The target was a helix-turn-helix domain-containing protein from Phascolarctobacterium: MMPIEDIKRNFSETLKAIMQKHGKTQGDLVKDLNFRQATVSDWLNGKKYPRMDKIEKLANYFDISINELLLQSVTVPVPASSSLSLTQQEETHIKKYRQLDADGKEEIDDIIDVKLAKLQRKAEEDVESLG

The starting design was a minibinder of 76 residues: SKEERKERRIKKAKERLEELMELVKQAGSPEKAELAALIAIGIVVNAAQIMEEGGSDEELEELDEEYLSYARKAVA

This is the structural model for those sequences.
Amino acid sequence: MMPIEDIKRNFSETLKAIMQKHGKTQGDLVKDLNFRQATVSDWLNGKKYPRMDKIEKLANYFDISINELLLQSVTVPVPASSSLSLTQQEETHIKKYRQLDADGKEEIDDIIDVKLAKLQRKAEEDVESLG
Amino acid sequence: SKEERKERRIKKAKERLEELMELVKQAGSPEKAELAALIAIGIVVNAAQIMEEGGSDEELEELDEEYLSYARKAVA
Repeated sequence: MMPIEDIKRNFSETLKAIMQKHGKTQGDLVKDLNFRQATVSDWLNGKKYPRMDKIEKLANYFDISINELLLQSVTVPVPASSSLSLTQQEETHIKKYRQLDADGKEEIDDIIDVKLAKLQRKAEEDVESLG
Repeated sequence: SKEERKERRIKKAKERLEELMELVKQAGSPEKAELAALIAIGIVVNAAQIMEEGGSDEELEELDEEYLSYARKAVA
């Protein structure tokens, strides 16, 4: 089983994608499903994972199965042709990256590496403290 | 100690996972088995959240009962 923090992050990304596909906002979930804003925010920021009653409400709201809502949380997405399915935000970032000169690209690559190393170190510390 | 309490609670969660894996074996289709497994992973994640937040043994028992109810429905 993958690390719990990765499961929470994957759920956050899945929920964001479903909301975007259906044209729904965080405020829509609060209003339409009577969720607390802090609860929805925690899900979207990968801080918490919902209980089964919340999962059932979300699945019914978006007219999808519980399997569809949860499966991506526990798997690494694998593109059908080895190409990734990119979000609009990812496409925008790639376009900006392509406009950079070689020095700019190297600088961004270095920043990304530093950020990923910090996240890896934090994840290892959290696993050790959970035992 | 906190470490001993965490270990005891993790052991209890593993016992519940074994019970849920038996329910998965009773599933009548691969789709139902998948759902039960996804529900089982949910209990592990939520139990960890309760323990991190200083939750009680009663809260963990309520989670187990809620979860088993959903898992049994998933395999029926």

The site combined helical residues of the target, including nonpolar I4, I7, M52, I66, L70, L71 and V74, with a basic loop running from K47 to R51. The binder met it with its second and third helices. Each mutant was compared with the baseline, the best design up to that point. All structures and outcomes were computed, so they are plausible estimates rather than measurements.

Under L35→W, interaction with the target was predicted to be disfavoured. L35, in the binder's second helix, had rested against target I66 and N67, and with tryptophan no reliable binding arrangement emerged. The indole ring was probably too large for the space that leucine filled.

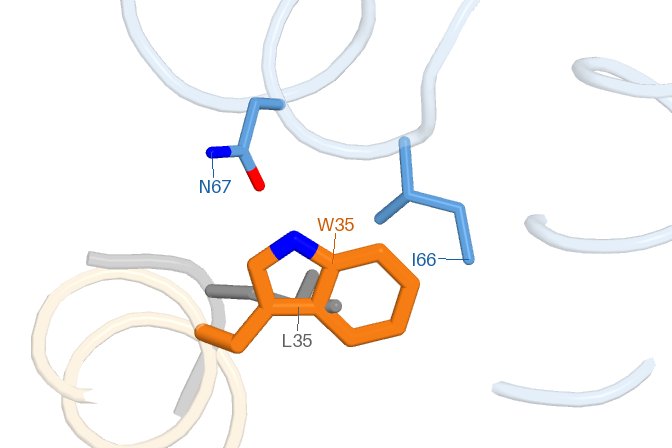
L35→W beside target I66 and N67, with the old side chain in gray, the new one in orange and target residues in blue. Here and below, any dashes link polar atoms that lie close in one sampled model; a bond that most other predictions lack is treated as absent in the text.

The N46→W mutant was modelled as a far worse binder than the baseline. N46, further along the second helix, had hydrogen-bonded to the backbone of target P50 and touched target R51. The mutant could not be placed with confidence, which suggested little room for a bulky ring so near the loop.

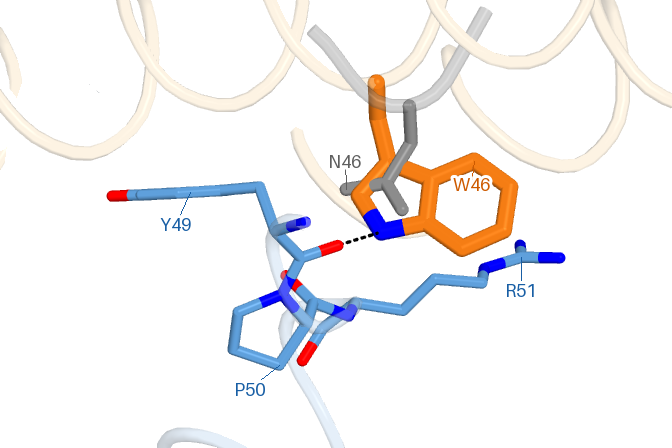
N46→W with target Y49, P50 and R51.

When Q49→M was made, predicted binding worsened sharply. Q49, in the second helix, had lain against target K48 and hydrogen-bonded to the backbone of target Y49. Methionine has a similar reach but no amide, and that loss may explain why the complex became uncertain.

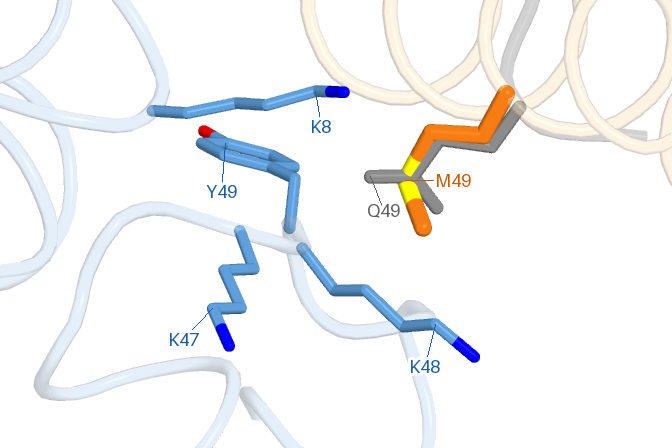
Q49→M overlaid on the earlier pose, with target K8, K47, K48 and Y49.

For E34→Y, computed binding was lower. E34, early in the second helix, had formed a hydrogen bond with target N67 and leaned on target L71. No dependable pose was found with tyrosine, whose rigid ring perhaps could not reproduce both contacts.

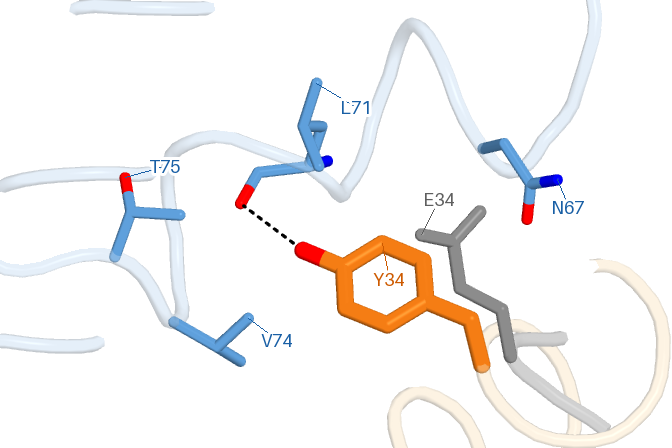
E34→Y with target N67, L71, V74 and T75.

With E66→N, the modelled complex seemed about as tightly bound, and the baseline was kept. E66, in the binder's third helix, had formed a salt bridge with target R51 while lying near the like charge of target D53. Asparagine held no lasting contact, and the binder shifted. Losing an attraction and a repulsion together may have left little net effect.

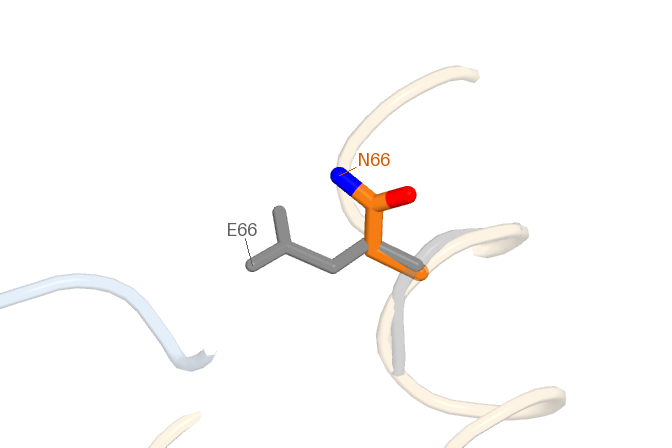
E66→N with the old binder overlaid on the new pose and no target residue near enough to draw.

In the Q49→L mutant, predicted recognition of the target was much poorer. Leucine could not supply the side-chain hydrogen bond to the backbone of target Y49, and the binder's placement was again unresolved. Since flexible and branched nonpolar residues fared alike, polarity seemed to matter here more than shape.

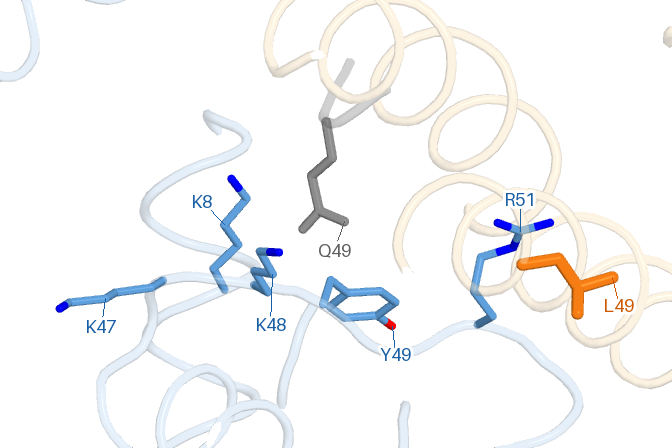
Q49→L overlaid on the earlier pose, with target K8, K47, K48, Y49 and R51.

Under N46→T, the computed interaction was essentially unaffected, and the change was not adopted. In a shifted pose, threonine still touched target R51 but lacked the hydrogen bond to target P50. That bond therefore appeared dispensable, making bulk the likelier difficulty with tryptophan.

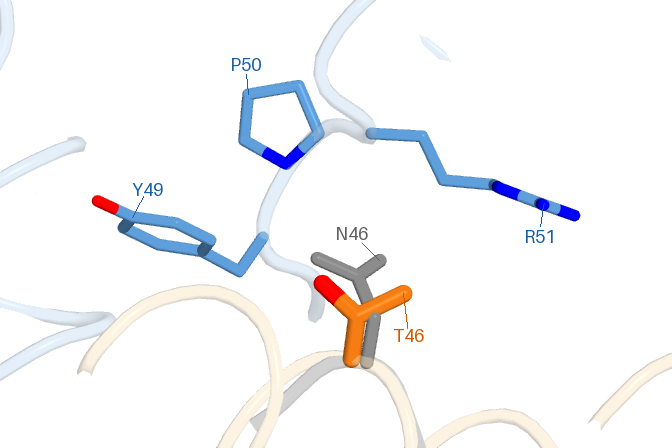
N46→T with target Y49, P50 and R51, the old binder overlaid on the new pose.

The V45→K mutant was predicted to bind far worse than the baseline. V45, in the second helix, had nestled among target I4, I7, K8 and Y49, whereas lysine gave no trustworthy complex. It would presumably have buried a charge in a largely nonpolar pocket, next to the target's own lysine.

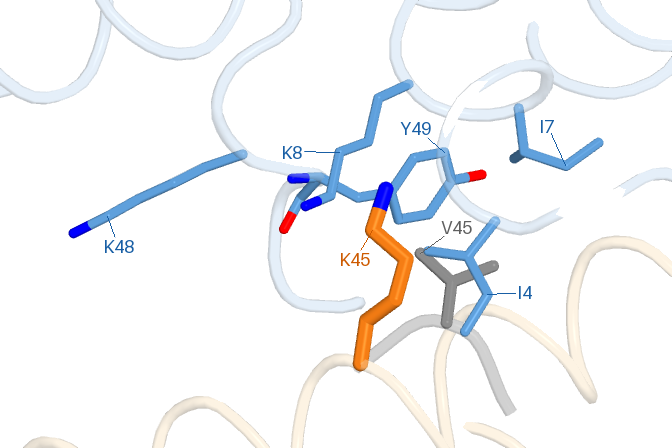
V45→K among target I4, I7, K8, K48 and Y49.

When V45→W was tried, modelled binding fell steeply. The valine's fit against target I4, I7, K8 and Y49 gave way to an ill-defined pose. Tryptophan is hydrophobic, so the pocket seemed to restrict size as well.

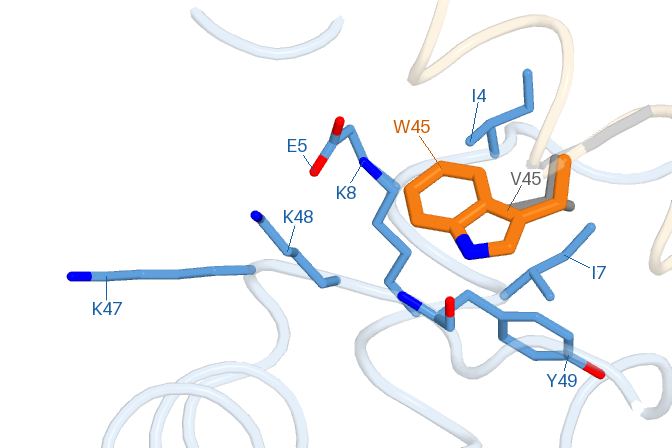
V45→W overlaid on the earlier pose, with target residues including I4, I7, K8 and Y49.

For V45→Y, expected binding was much lower, and no settled arrangement replaced the valine's contacts. All three replacements were considerably longer than valine, so crowding was the simplest common explanation.

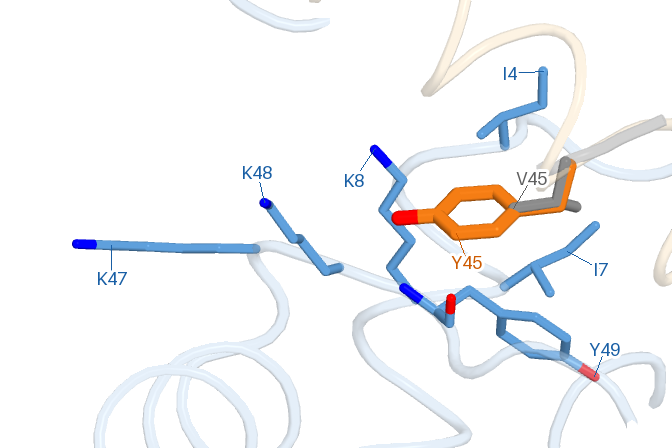
V45→Y overlaid on the earlier pose, with target residues including I4, I7, K8 and Y49.

With E52→L, the predicted complex seemed about as tight as before, and the baseline stood. Binder E52, late in the second helix, had only grazed target K8. Leucine made no persistent contact, although the pose moved. The position was apparently too peripheral to profit from a nonpolar side chain.

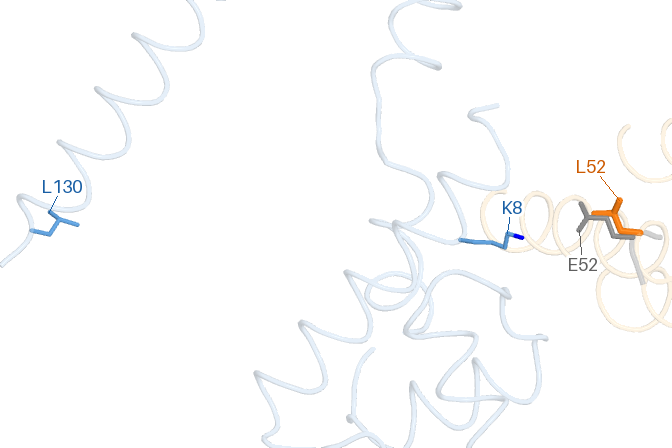
E52→L with target K8 and L130.

In the L38→E mutant, computed recognition was poorer. L38, in the second helix, had lain across target N67, L70, L71 and V74, and glutamate left the binding mode in doubt. Stripping water from a carboxylate is costly, and this mostly aliphatic patch probably offered little in return.

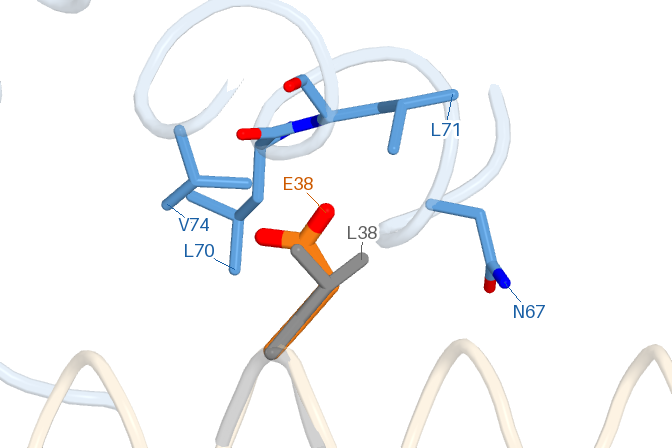
L38→E overlaid on the earlier pose, with target N67, L70, L71 and V74.

Under L63→K, the modelled interaction was strongly disfavoured. L63, in the third helix, had pressed against target R51. Lysine yielded no reliable pose, plausibly because it brought a positive charge up to the arginine.

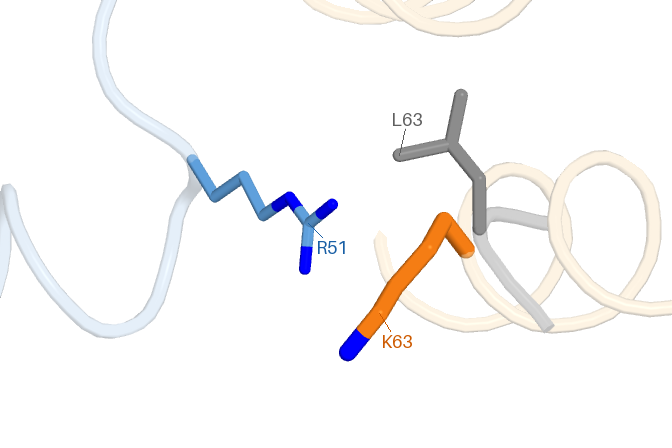
L63→K beside target R51.

The L63→W mutant was a far worse predicted binder than the baseline. Leucine's contact with target R51 again gave way to an uncertain complex, this time with no added charge. Taken together, the two mutants suggested a need for a nonpolar side chain of moderate size.

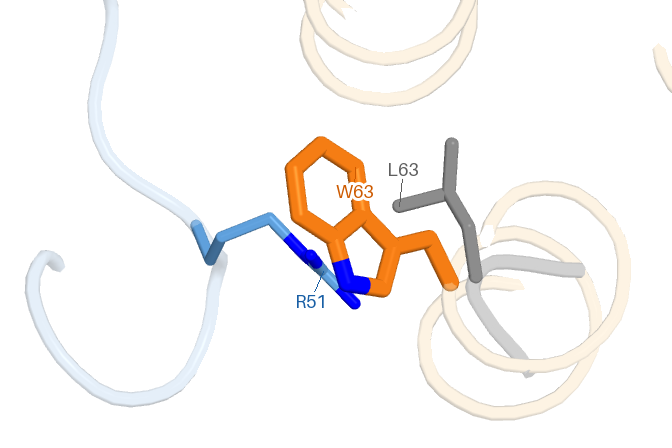
L63→W overlaid on the earlier pose, beside target R51.

When I10→E was introduced, predicted binding improved, and this mutant became the baseline. Position 10 lay in the binder's first helix, where neither isoleucine nor glutamate kept contact with the target. The pose shifted, but the contacts did not explain the gain. An effect on the arrangement of the helices, or on the binder's net charge, was possible.

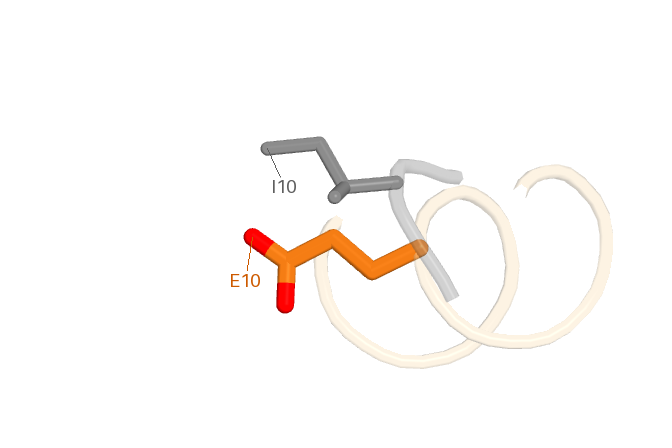
I10→E with the old binder overlaid on the new pose and no target residue near enough to draw.

For R5→K, added to I10→E, computed binding was about steady, and arginine was retained. Neither side chain engaged the target consistently from this position in the first helix. The exchange also preserved the positive charge, so it probably disturbed little.

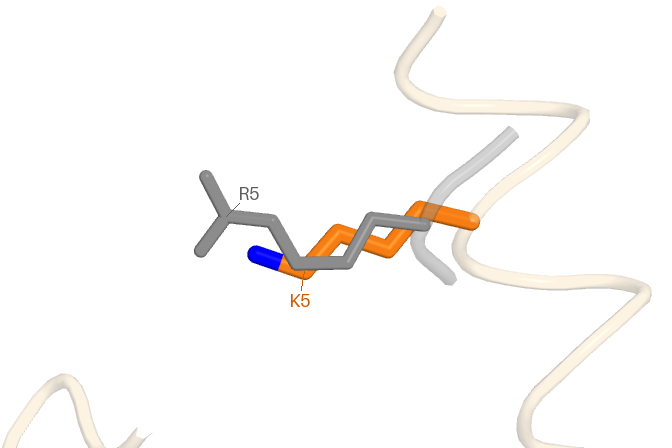
R5→K, with no target residue near enough to draw.

With I43→Y, the modelled complex seemed far more tightly bound, and the change joined I10→E in the baseline. Neither residue at this second-helix position held a stable contact with the target. Elsewhere, binder E66 gained a hydrogen bond to the backbone of target D53, while binder N46 lost its contact with target R51. The tyrosine may have adjusted how the second and third helices sat together, although these small differences did not clearly account for so large a gain.

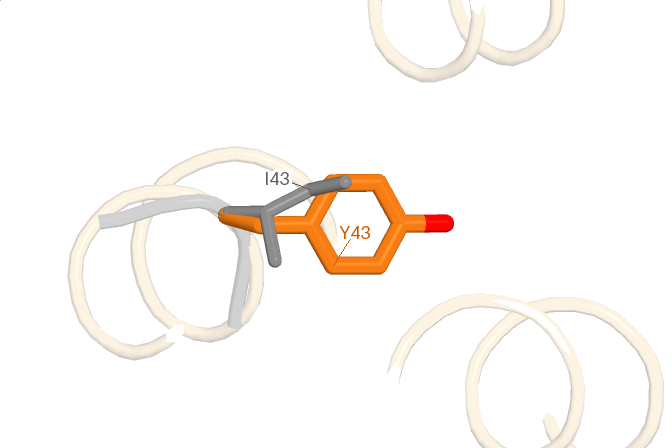
I43→Y, with no target residue near enough to draw.

In the E66→Q mutant, predicted recognition was about the same, and the baseline was unchanged. Glutamine gave up the salt bridge with target R51 and escaped the repulsion from target D53. It lay against D53, kept the hydrogen bond to that residue's backbone and added one to the backbone of target M52. Binder N46 also regained contact with target R51, and binder Y70 met target D53. As with asparagine, the gains and losses seemed to balance.

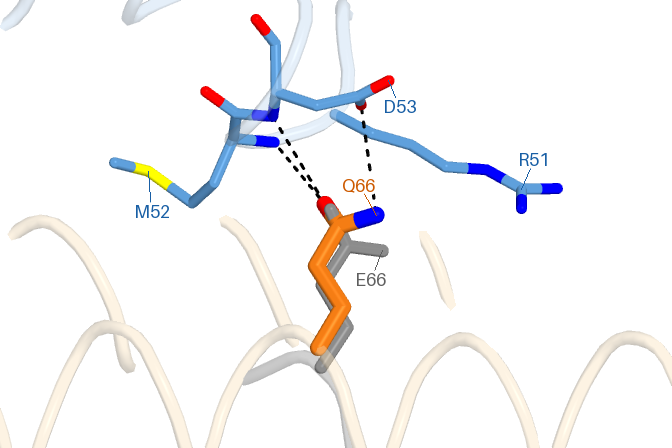
E66→Q with target R51, M52 and D53.

The best design overall carried I10→E and I43→Y, and was predicted to bind far better than the start, through a confidently modelled interface: SKEERKERREKKAKERLEELMELVKQAGSPEKAELAALIAIGYVVNAAQIMEEGGSDEELEELDEEYLSYARKAVA

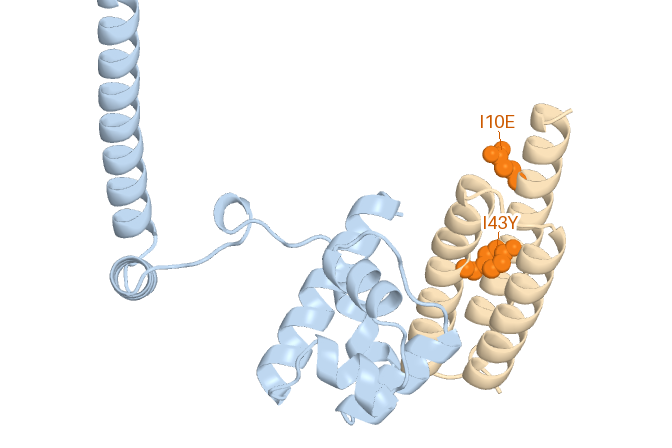
The whole final complex, with the target in pale blue, the binder in pale orange and the side chains from I10→E and I43→Y as orange spheres.

For this target, the predictions favoured a second helix bearing aliphatic side chains of modest size. Binder L35 met target I66 and N67, binder L38 covered the patch around target L70, L71 and V74, and binder V45 filled the pocket beside target I4, I7 and Y49. On the third helix, leucine at 63 suited the contact with target R51. Binder I39, Y67 and Y70 surrounded target M52, and binder I41 and V44 reached target M1, but these positions were not varied.

Among the binder's polar positions, the predictions preferred glutamate to tyrosine at 34 and a small residue, asparagine or threonine, at 46. They preferred glutamine to nonpolar residues at 49, even though its hydrogen bond to target Y49 was not seen in the final model. Position 66 accepted glutamate, glutamine or asparagine, so its salt bridge appeared optional.

The changes to avoid were large aromatic residues at binder positions 34, 35, 45, 46 and 63, an acid at 38, and lysine at 45 or 63. Both predicted gains, from glutamate at 10 and tyrosine at 43, arose outside the contact surface, which favoured keeping the contacting side chains and exploring the positions around them.